The starting design is an antibody Fv modelled against CyaY, an iron-sulfur cluster assembly protein from Haemophilus influenzae. It sits across the target's beta sheet and adjoining loops.

Target: MNIAEFHQNIEQVWQKIEEELENQGADVDCETQGSVFTITFDNRTQIVINKQEPLLELWIASKLGGFHFAFKNGDWVSNDGQRFWDCFVEACAAHGENVQF

Starting design: VH: QVQLVESGGGVVRPGRSLRLSCAASGFTFSSYDMNWVRQAPGKGLEWVAYIRYDGDEKYYRDSVKGRFTISRDDSKNTLYLQMNSLRTEDTAVYYCARFPDFGSGSPSGSSYREVWGLGTTVTVSS VL: DIVMTQSPLSLSVTPGEPASISCRSSQSLQESYGFSWLDWYLQKPGHSPQLLIYLALIQFSGVPDRFSGSGSGTEYTLKISRVEAEDVGVYYCMQRFYGPYTFGQGTKLEIK

Computed backbone of the complex, before any changes:
């Protein structure tokens, strides 16, 4: 995956998060600044997701900790095979929003 | 269940050496960067040394460079601090610590927690 | 070395009232990809340090919601919206932007 493809795949992640959180009625505020995507929950806690361009990785930090994922076979997966979307759903639940992705 | 246990502290005269050990359990030790932090009696926390998960990168505070060596043995799940040429200002409780880091495991695993041991006391006095 | 300066160094708070602790770094702790590598710890009397906030903003699991972190660049704040008796101890900021890692001097919080 080249750098342009990496950014395109990340843009799809941002777009999916914004659309699905809105469609599912989650009480959140999403903001993008540069490489960083921030989700602020009603309880004022945050999930921060960023694109790590030198590594071609997607990084997430939440109440549950920090995790990183690489793009393999059309999906963002960790080295031990965990999917980003499963991690994201768990993080949202810890922040008070039950969602599906 | 996730645990760090320090040992090897004691009372020694200036100029002598000690080796601290930190036994790790309940997590995949070889996947984590590790640190030593110390606290002199009645004083604040002071970072001492860092070692990367693969052992290839090490950092030290200036006051211990050339005297202290951090190392790890992943086959024994153990972190070490070799302290040579000890000085009275090295007197402190020494903690081993895993700082929060980005991992590849699940949120229900141990990869998202910081861990501190209870500390081991080093006293350097004449 | 990055110098971390905390203010105040001591504070005495009536239970139920807010508290605020600031931490200033001698250079930016914010990486180009957005994270600020600043953590907040509480050391209760007789105990090892425990994490409250990591990456300046993110409340760690099991930490009460009354603790929050803010700031970026060189200036960071820990707030306690309503101080409780269990919050007594010494609060430290620590930078992990690059080695050698450094702590602030600590802020001792006491109950009036």
């Amino acid at each position: 995956m080249n750098i342009a493809e990496f950014h395109q795949n990340i843009e799809q992640v941002w777009q999916k998060i914004e659309e699905e959180l809105e469609n599912q009625g989650a009480d959140v505020d999403c903001e993008t600044q540069g490489s960083v995507f921030t989700i602020t929950f009603d309880n004022r806690t945050q999930i921060v997701i960023n694109k790590q361009e030198p590594l071609l990785e997607l990084w997430i930090a939440s109440k549950l900790g920090g995790f990183h994922f690489a793009f393999k076979n059309g999906d963002w997966v960790s080295n031990d095979g965990q999917r980003f979307w499963d991690c994201f759903v768990e993080a949202c639940a810890a922040h008070g929003e039950n969602v599906q992705f | 269940q996730v645990q760090l246990v320090e040992s090897g502290g004691g009372v020694v005269r200036p100029g002598r050496s000690l080796r601290l050990s930190c036994a790790a359990s309940g997590f995949t030790f070889s996947s984590y960067d590790m640190n030593w932090v110390r606290q002199a009696p009645g004083k604040g926390l002071e970072w001492v040394a860092y070692i990367r998960y693969d052992g290839d990168e090490k950092y030290y505070r200036d006051s211990v460079k050339g005297r202290f060596t951090i190392s790890r043995d992943d086959s024994k799940n153990t972190l070490y601090l070799q302290m040579n040429s000890l000085r009275t200002e090295d007197t402190a409780v020494y903690y081993c610590a895993r700082f929060p880091d980005f991992g590849s495991g699940s949120p229900s695993g141990s990869s998202y927690r910081e861990v501190w041991g209870l500390g081991t006391t080093v006293t350097v006095s004449s | 070395d990055i110098v971390m300066t905390q203010s105040p160094l001591s504070l005495s708070v009536t239970p139920g009232e807010p508290a605020s602790i600031s931490c200033r770094s001698s250079q930016s702790l914010q990486e180009s990809y957005g994270f600020s590598w600043l953590d907040w710890y509480l050391q209760k009397p007789g105990h090892s340090p425990q994490l409250l906030i990591y990456l300046a903003l993110i409340q760690f699991s099991g930490v009460p919601d009354r603790f929050s972190g803010s700031g970026s660049g060189t200036e960071y704040t820990l707030k306690i919206s309503r101080v409780e008796a269990e919050d007594v101890g010494v609060y430290y900021c620590m930078q992990r932007f690059y080695g050698p890692y450094t702590f602030g001097q600590g802020t001792k919080l006491e109950i009036k």

Binder residues are marked HC (heavy chain) or LC (light chain), and unmarked residues are the target's. Numbering runs sequentially along each chain. All structures and binding changes here are computed, not measured.

In CDR-H3, HC Phe102 lies against Trp59 and Phe67, HC Gly103 pairs its backbone with Gly66 and His68, and HC Pro107 rests by Leu64 and Phe67. In CDR-L1, LC Tyr33 and LC Phe35 meet the sheet around Asn50. LC Ile58 of CDR-L2 covers Val48 and Ala61, while framework LC Tyr54 hydrogen-bonds to the backbone of Ser62 and Gly65.

Is the variant with HC S104R, HC S111Y and LC L57N a predicted upgrade or downgrade?

Result: A downgrade. HC Arg104 trades serine's contacts with Ser78 and Asn79 for a salt bridge to Glu57, and the other replacements add hydrogen bonds. However, HC Gly103 loses its backbone pairing, which may outweigh those gains.

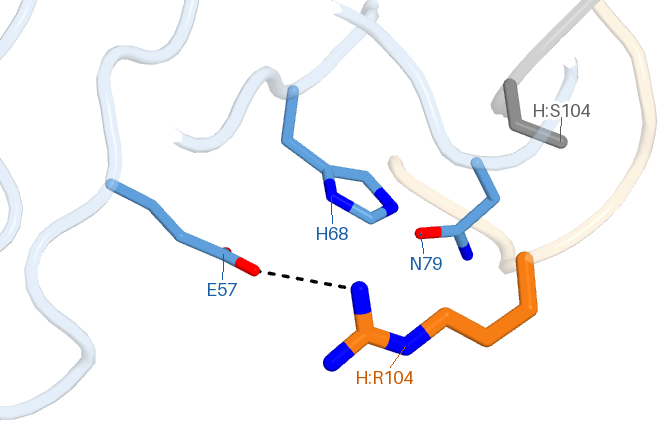
HC S104R near Glu57, His68 and Asn79, with the old binder overlaid on the new pose (old side chain gray, new orange, target blue). Each close-up shows one of several predicted models, with close polar atoms joined by dashes; the text counts only contacts that most of the models share.

Would HC G109S with LC F35L be expected to bind better or worse than the starting design?

Result: Better, and both are carried forward. Neither residue at HC 109 holds a steady contact. The smaller LC Leu35 leaves Val48 but keeps Asn50 and Trp59, and nearby LC Tyr33 gains a backbone bond to Ser35, a possible source of the benefit.

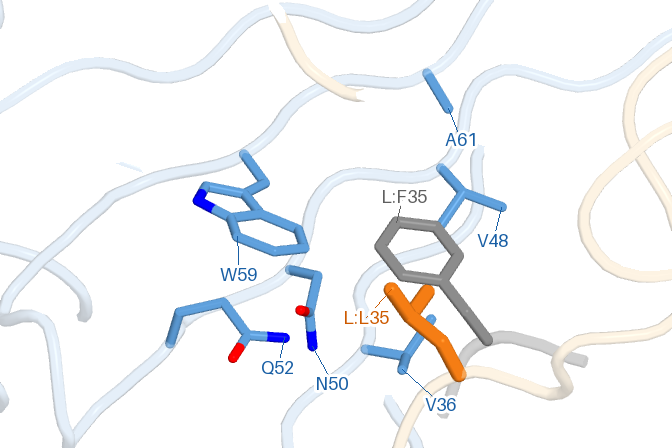
LC F35L beside Val48, Asn50 and Trp59.

What is the predicted effect of HC F102V, HC G105F and HC P107L?

Result: Greatly impaired binding. HC Val102 no longer reaches Ile60 or Ala61, and HC Leu107 leaves proline's patch for Gln82. HC Phe105 finds new packing around Phe67 and Phe69, apparently too little to compensate.

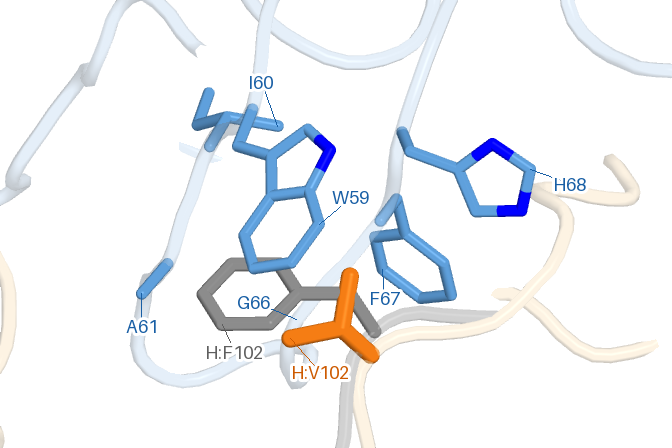
HC F102V among Trp59, Ala61 and Phe67.

Is HC G103S with HC S104Q predicted to outperform the best design so far?

Result: No, it underperforms. HC Gln104 hydrogen-bonds to His68 and Asn79, but HC Ser103 loses glycine's backbone bond to His68. Bonds from a flexible side chain may be a poor substitute.

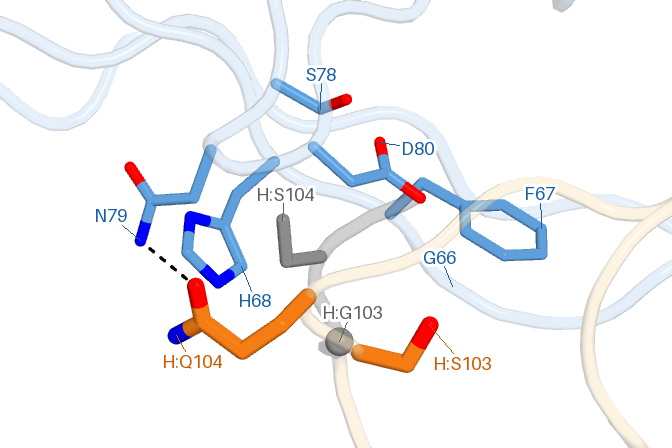
HC G103S and HC S104Q near Gly66, His68 and Asn79.

Is modelled binding worse or better with HC G103L, HC P107Y and LC Y54E?

Result: Far worse. HC Leu103 preserves the backbone pairing and HC Tyr107 extends proline's contacts. LC Glu54, though, loses tyrosine's packing and its bonds to Ser62 and Gly65, making it the likeliest culprit.

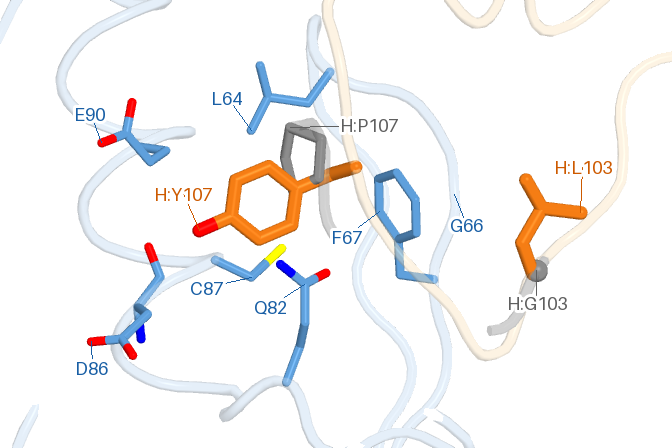
HC P107Y and HC G103L with Leu64, Phe67, Gln82 and Glu90.

Should we expect HC S108K with LC Q59E to bind worse than the best design so far?

Result: Yes, slightly. HC Lys108 only grazes the target. LC Glu59 turns a hydrogen bond with Lys63 into a salt bridge, but LC Asp65 loses its own bridge there, suggesting that the acids compete for one lysine.

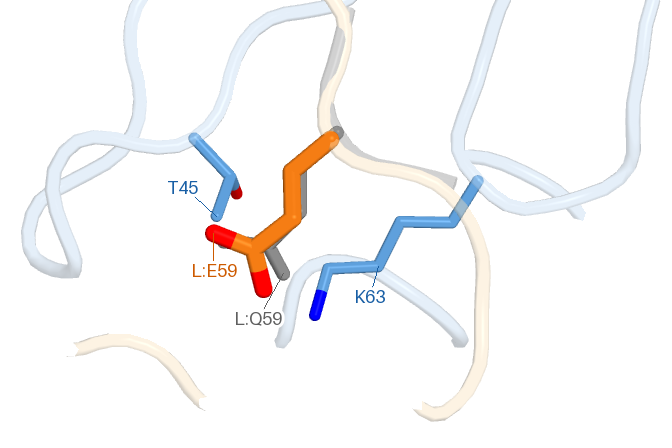
LC Q59E beside Thr45 and Lys63.

Do HC P100L, LC I58V and LC G99P make a predicted upgrade or downgrade?

Result: An upgrade, and all are kept. LC Val58 retains Val48, Ala61 and Ser62 while releasing Gln46 and Ile47, and LC Tyr33 shifts its bonds from Ser35 to Asn50 and Glu53. The other replacements make no steady contact, leaving the cause unclear.

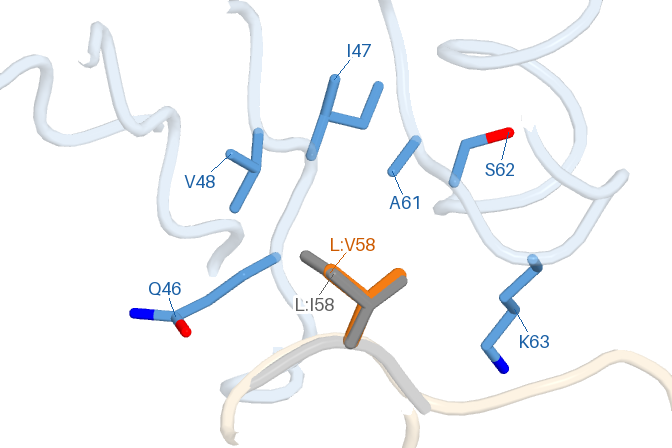
LC I58V near Val48, Ala61 and Ser62.

Would HC G103S, HC S109E and HC Y112F give better or worse predicted binding?

Result: About the same, so they are not adopted. HC Ser103 keeps the backbone pairing this time, and HC Glu109 stays free. HC Phe112 meets Leu64 and Phe67, whereas tyrosine only brushed the target, yet no benefit shows.

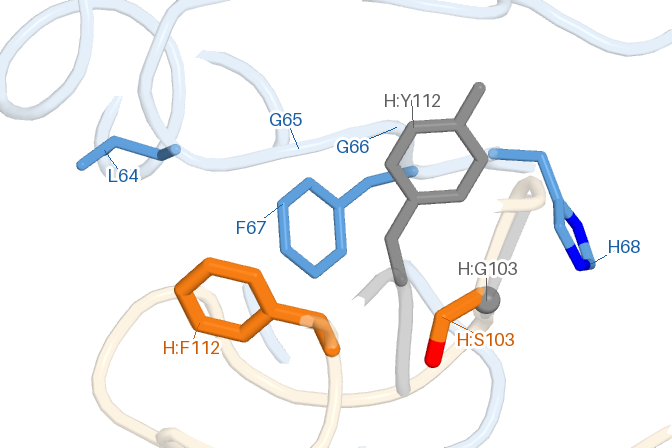
HC G103S and HC Y112F around Leu64, Phe67 and His68.

Is the LC Y33R, LC L35S and LC V58S variant expected to outperform the best design so far?

Result: No, it falls far short, and cannot be reliably placed on the target. The old residues covered Pro54, Trp59 and Val48, so these more polar side chains probably sacrifice hydrophobic packing.

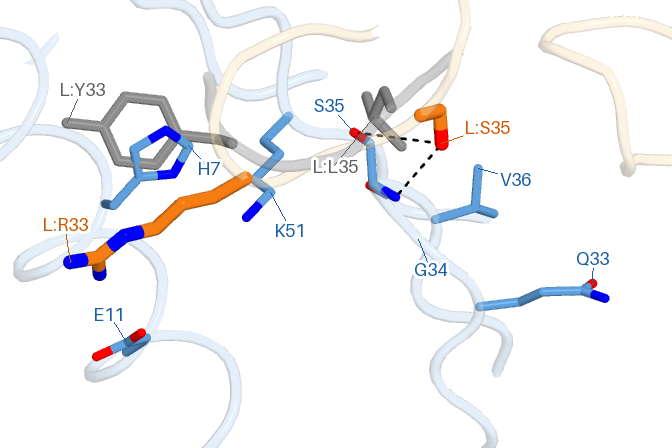
LC Y33R and LC L35S near Gly34, Ser35 and Val36, with the old binder overlaid on the new pose.

Is predicted binding worse or better with HC G105K, LC L35Y and LC Y54N?

Result: Far worse, with the pose uncertain. Asparagine is probably too short to reproduce LC Tyr54's bonds, though added bulk at the other sites could also interfere.

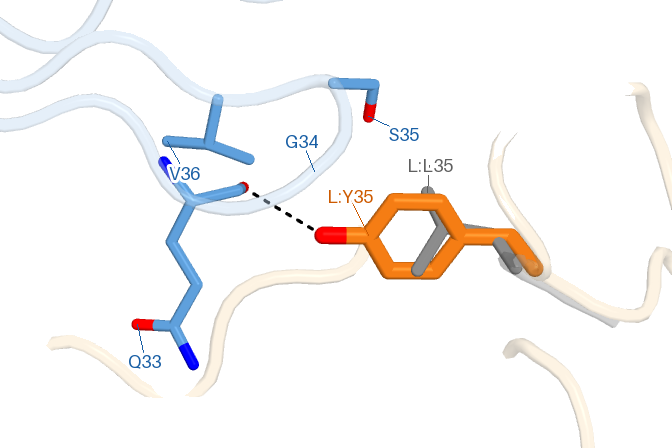
LC L35Y near Gln33, Ser35 and Val36, with the old binder overlaid on the new pose.

Should we expect LC Y33N with LC V58M to weaken binding?

Result: Yes, greatly, and no dependable pose emerges. Asparagine lacks the ring that lay against Glu53 and Pro54, and methionine may crowd valine's spot by Val48 and Ala61.

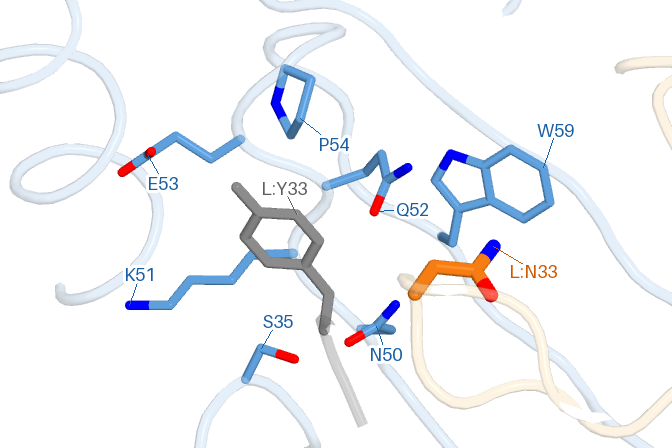
LC Y33N near Asn50, Glu53 and Pro54.

Is HC G103S with LC S36T a predicted upgrade or downgrade?

Result: A sideways move, and neither is kept. HC Ser103 maintains the backbone pairing and touches Phe67, while LC Thr36, like serine, has no steady partner. New bonds from HC Ser104 may offset packing lost by HC Pro107.

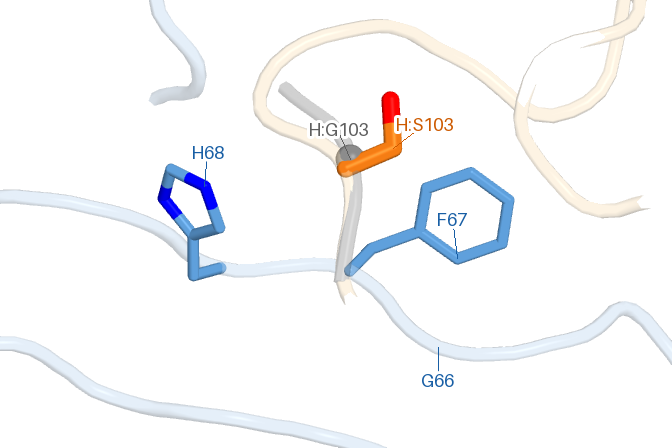
HC G103S alongside Gly66, Phe67 and His68.

Would LC V58D with LC Q59R be expected to bind better or worse?

Result: Far worse, with no trustworthy placement. Aspartate would bury a charge against Val48 and Ala61, and arginine may be repelled by Lys63. Either could be responsible.

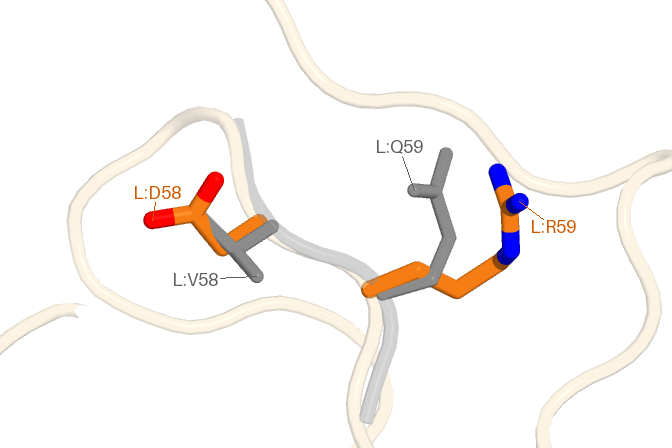
LC V58D and LC Q59R, with the old binder overlaid on the new pose and no target residue close enough to draw.

What do HC P107L and HC S109E do to predicted binding?

Result: It is essentially unchanged, and both are set aside. HC Leu107 gives up Leu64, Phe67 and Cys87 for Gln82, while HC Glu109 now reaches Leu64, perhaps compensating.

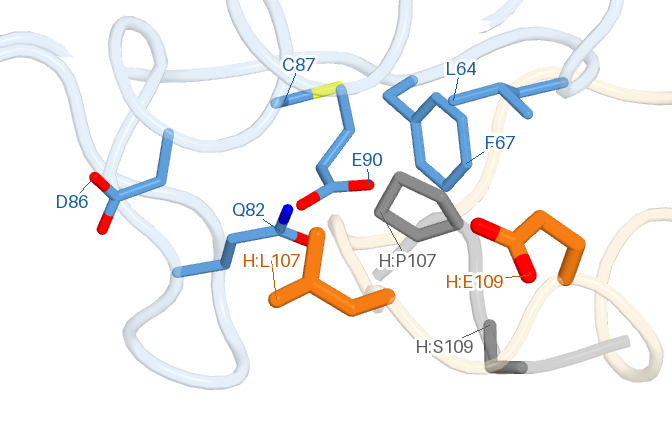
HC P107L and HC S109E near Leu64, Gln82 and Glu90.

Is HC D101E with LC Q59P predicted to outperform the best design so far?

Result: No, it underperforms. HC Glu101 still only skims Gly66, and LC Pro59 keeps Thr45 and adds Lys63. These contacts explain little, though proline may strain CDR-L2, and LC Tyr33 loses its bond to Glu53.

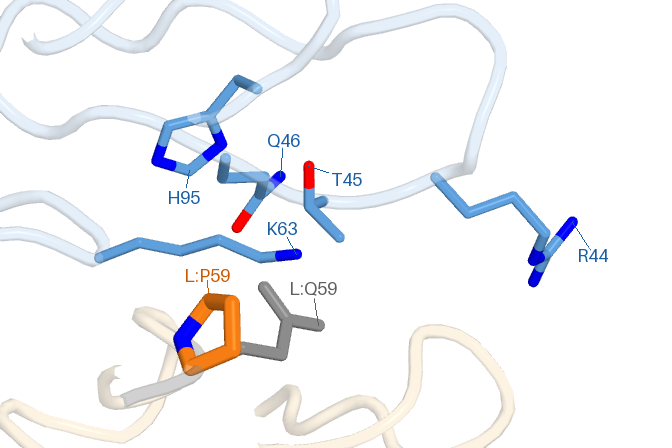
LC Q59P near Thr45 and Lys63.

Is computed binding worse or better with HC P107Y, LC E31H and LC Y54I?

Result: Far worse, and the pose is unresolved. Isoleucine lacks the hydroxyl that LC Tyr54 offered the target's backbone, a plausible cause, although LC Glu31's bond to Gln52 and HC Pro107's packing are also at stake.

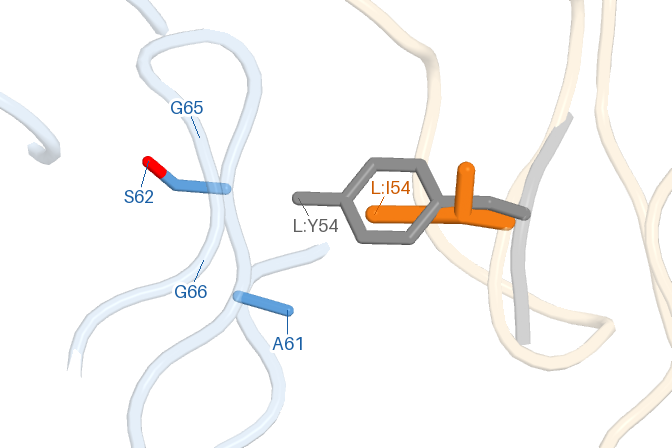
LC Y54I beside Ala61, Ser62 and Gly65.

Should we expect LC Y33D with LC L35F to bind worse than the best design so far?

Result: No, it is predicted to bind better, and both are carried forward. LC Asp33 leaves Glu53 and Pro54 to settle against Gly34 and Ser35, bonding to Ser35 through backbone and side chain. The restored LC Phe35 adds Val36 and Val48 to Asn50 and Trp59. Since an earlier improvement removed this ring, its value may depend on its neighbours.

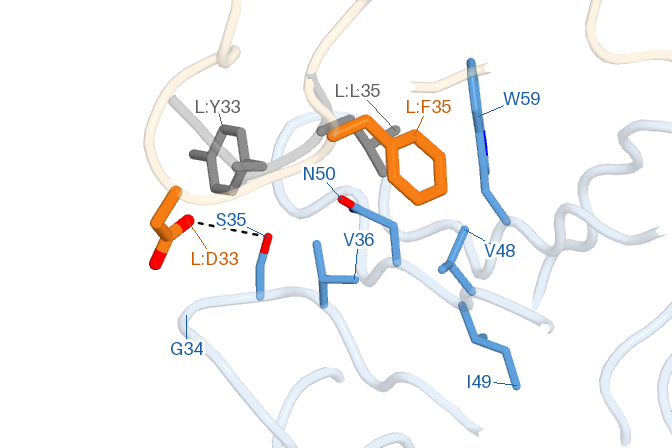
LC Y33D and LC L35F with Ser35, Val36, Val48 and Trp59.

Is HC G103Q with HC S104N a predicted upgrade or downgrade?

Result: Neither, so the design stays as it is. HC Gln103 keeps glycine's backbone pairing, and HC Asn104 swaps a bond to Ser78 for one to Asn79, seemingly an even exchange.

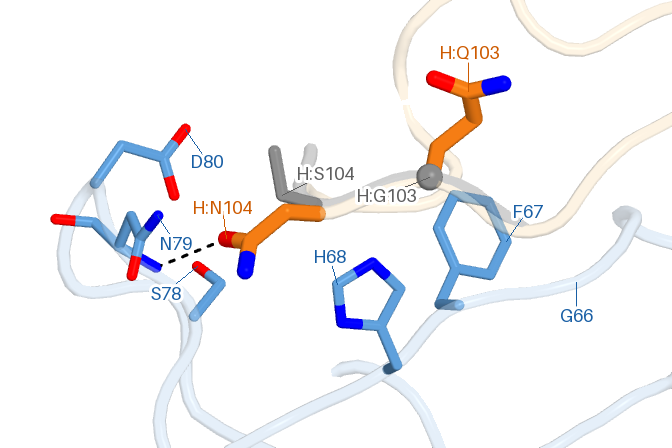
HC G103Q and HC S104N near His68, Ser78 and Asn79.

Would HC Y112F with LC V58I be expected to bind better or worse?

Result: Far worse. HC Phe112 loses tyrosine's contact with Phe67. LC Ile58 touches the same residues as valine, but LC Asp33 loses its side-chain bond to Ser35 and LC Phe35 leaves Val36. Both incoming residues were tolerated earlier, so context probably matters, and the contacts do not fully explain so large a drop.

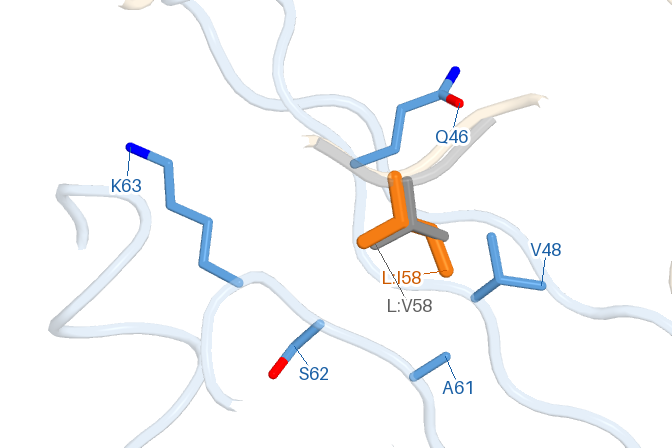
LC V58I beside Val48, Ala61 and Ser62.

The overall best design carries HC P100L, HC G109S, LC Y33D, LC I58V and LC G99P, with LC Phe35 restored. It has a confidently modelled interface and is predicted to bind far better than the start.

Final design: VH: QVQLVESGGGVVRPGRSLRLSCAASGFTFSSYDMNWVRQAPGKGLEWVAYIRYDGDEKYYRDSVKGRFTISRDDSKNTLYLQMNSLRTEDTAVYYCARFLDFGSGSPSSSSYREVWGLGTTVTVSS VL: DIVMTQSPLSLSVTPGEPASISCRSSQSLQESDGFSWLDWYLQKPGHSPQLLIYLALVQFSGVPDRFSGSGSGTEYTLKISRVEAEDVGVYYCMQRFYPPYTFGQGTKLEIK

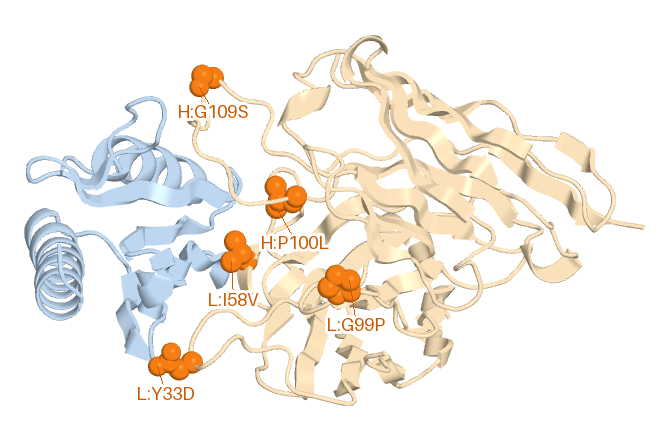
The whole final complex, with the target pale blue, the binder pale orange and side chains that differ from the start as orange spheres.

Against this target, the predictions favor hydrophobic cover over the sheet: HC Phe102 on Trp59 and Phe67, phenylalanine or leucine at LC 35, and a compact valine at LC 58 on Val48 and Ala61. They favor polar anchors around that core, with LC Tyr54 bonding to Ser62 and Gly65, LC Asp33 at Ser35 when paired with LC Phe35, and LC Gln59 and LC Asp65 at Lys63. At HC 103, backbone pairing with Gly66 and His68 appears to matter more than the side chain, while HC Pro107 packs well but can be replaced in some settings.

Because the replacements came in groups, individual blame is tentative. Still, the predictions argue against replacing LC Tyr54, shrinking HC Phe102, putting polar or longer residues at LC 58, placing charge or proline at LC 59, and gaining side-chain bonds at HC 104 at the expense of the neighbouring backbone pairing.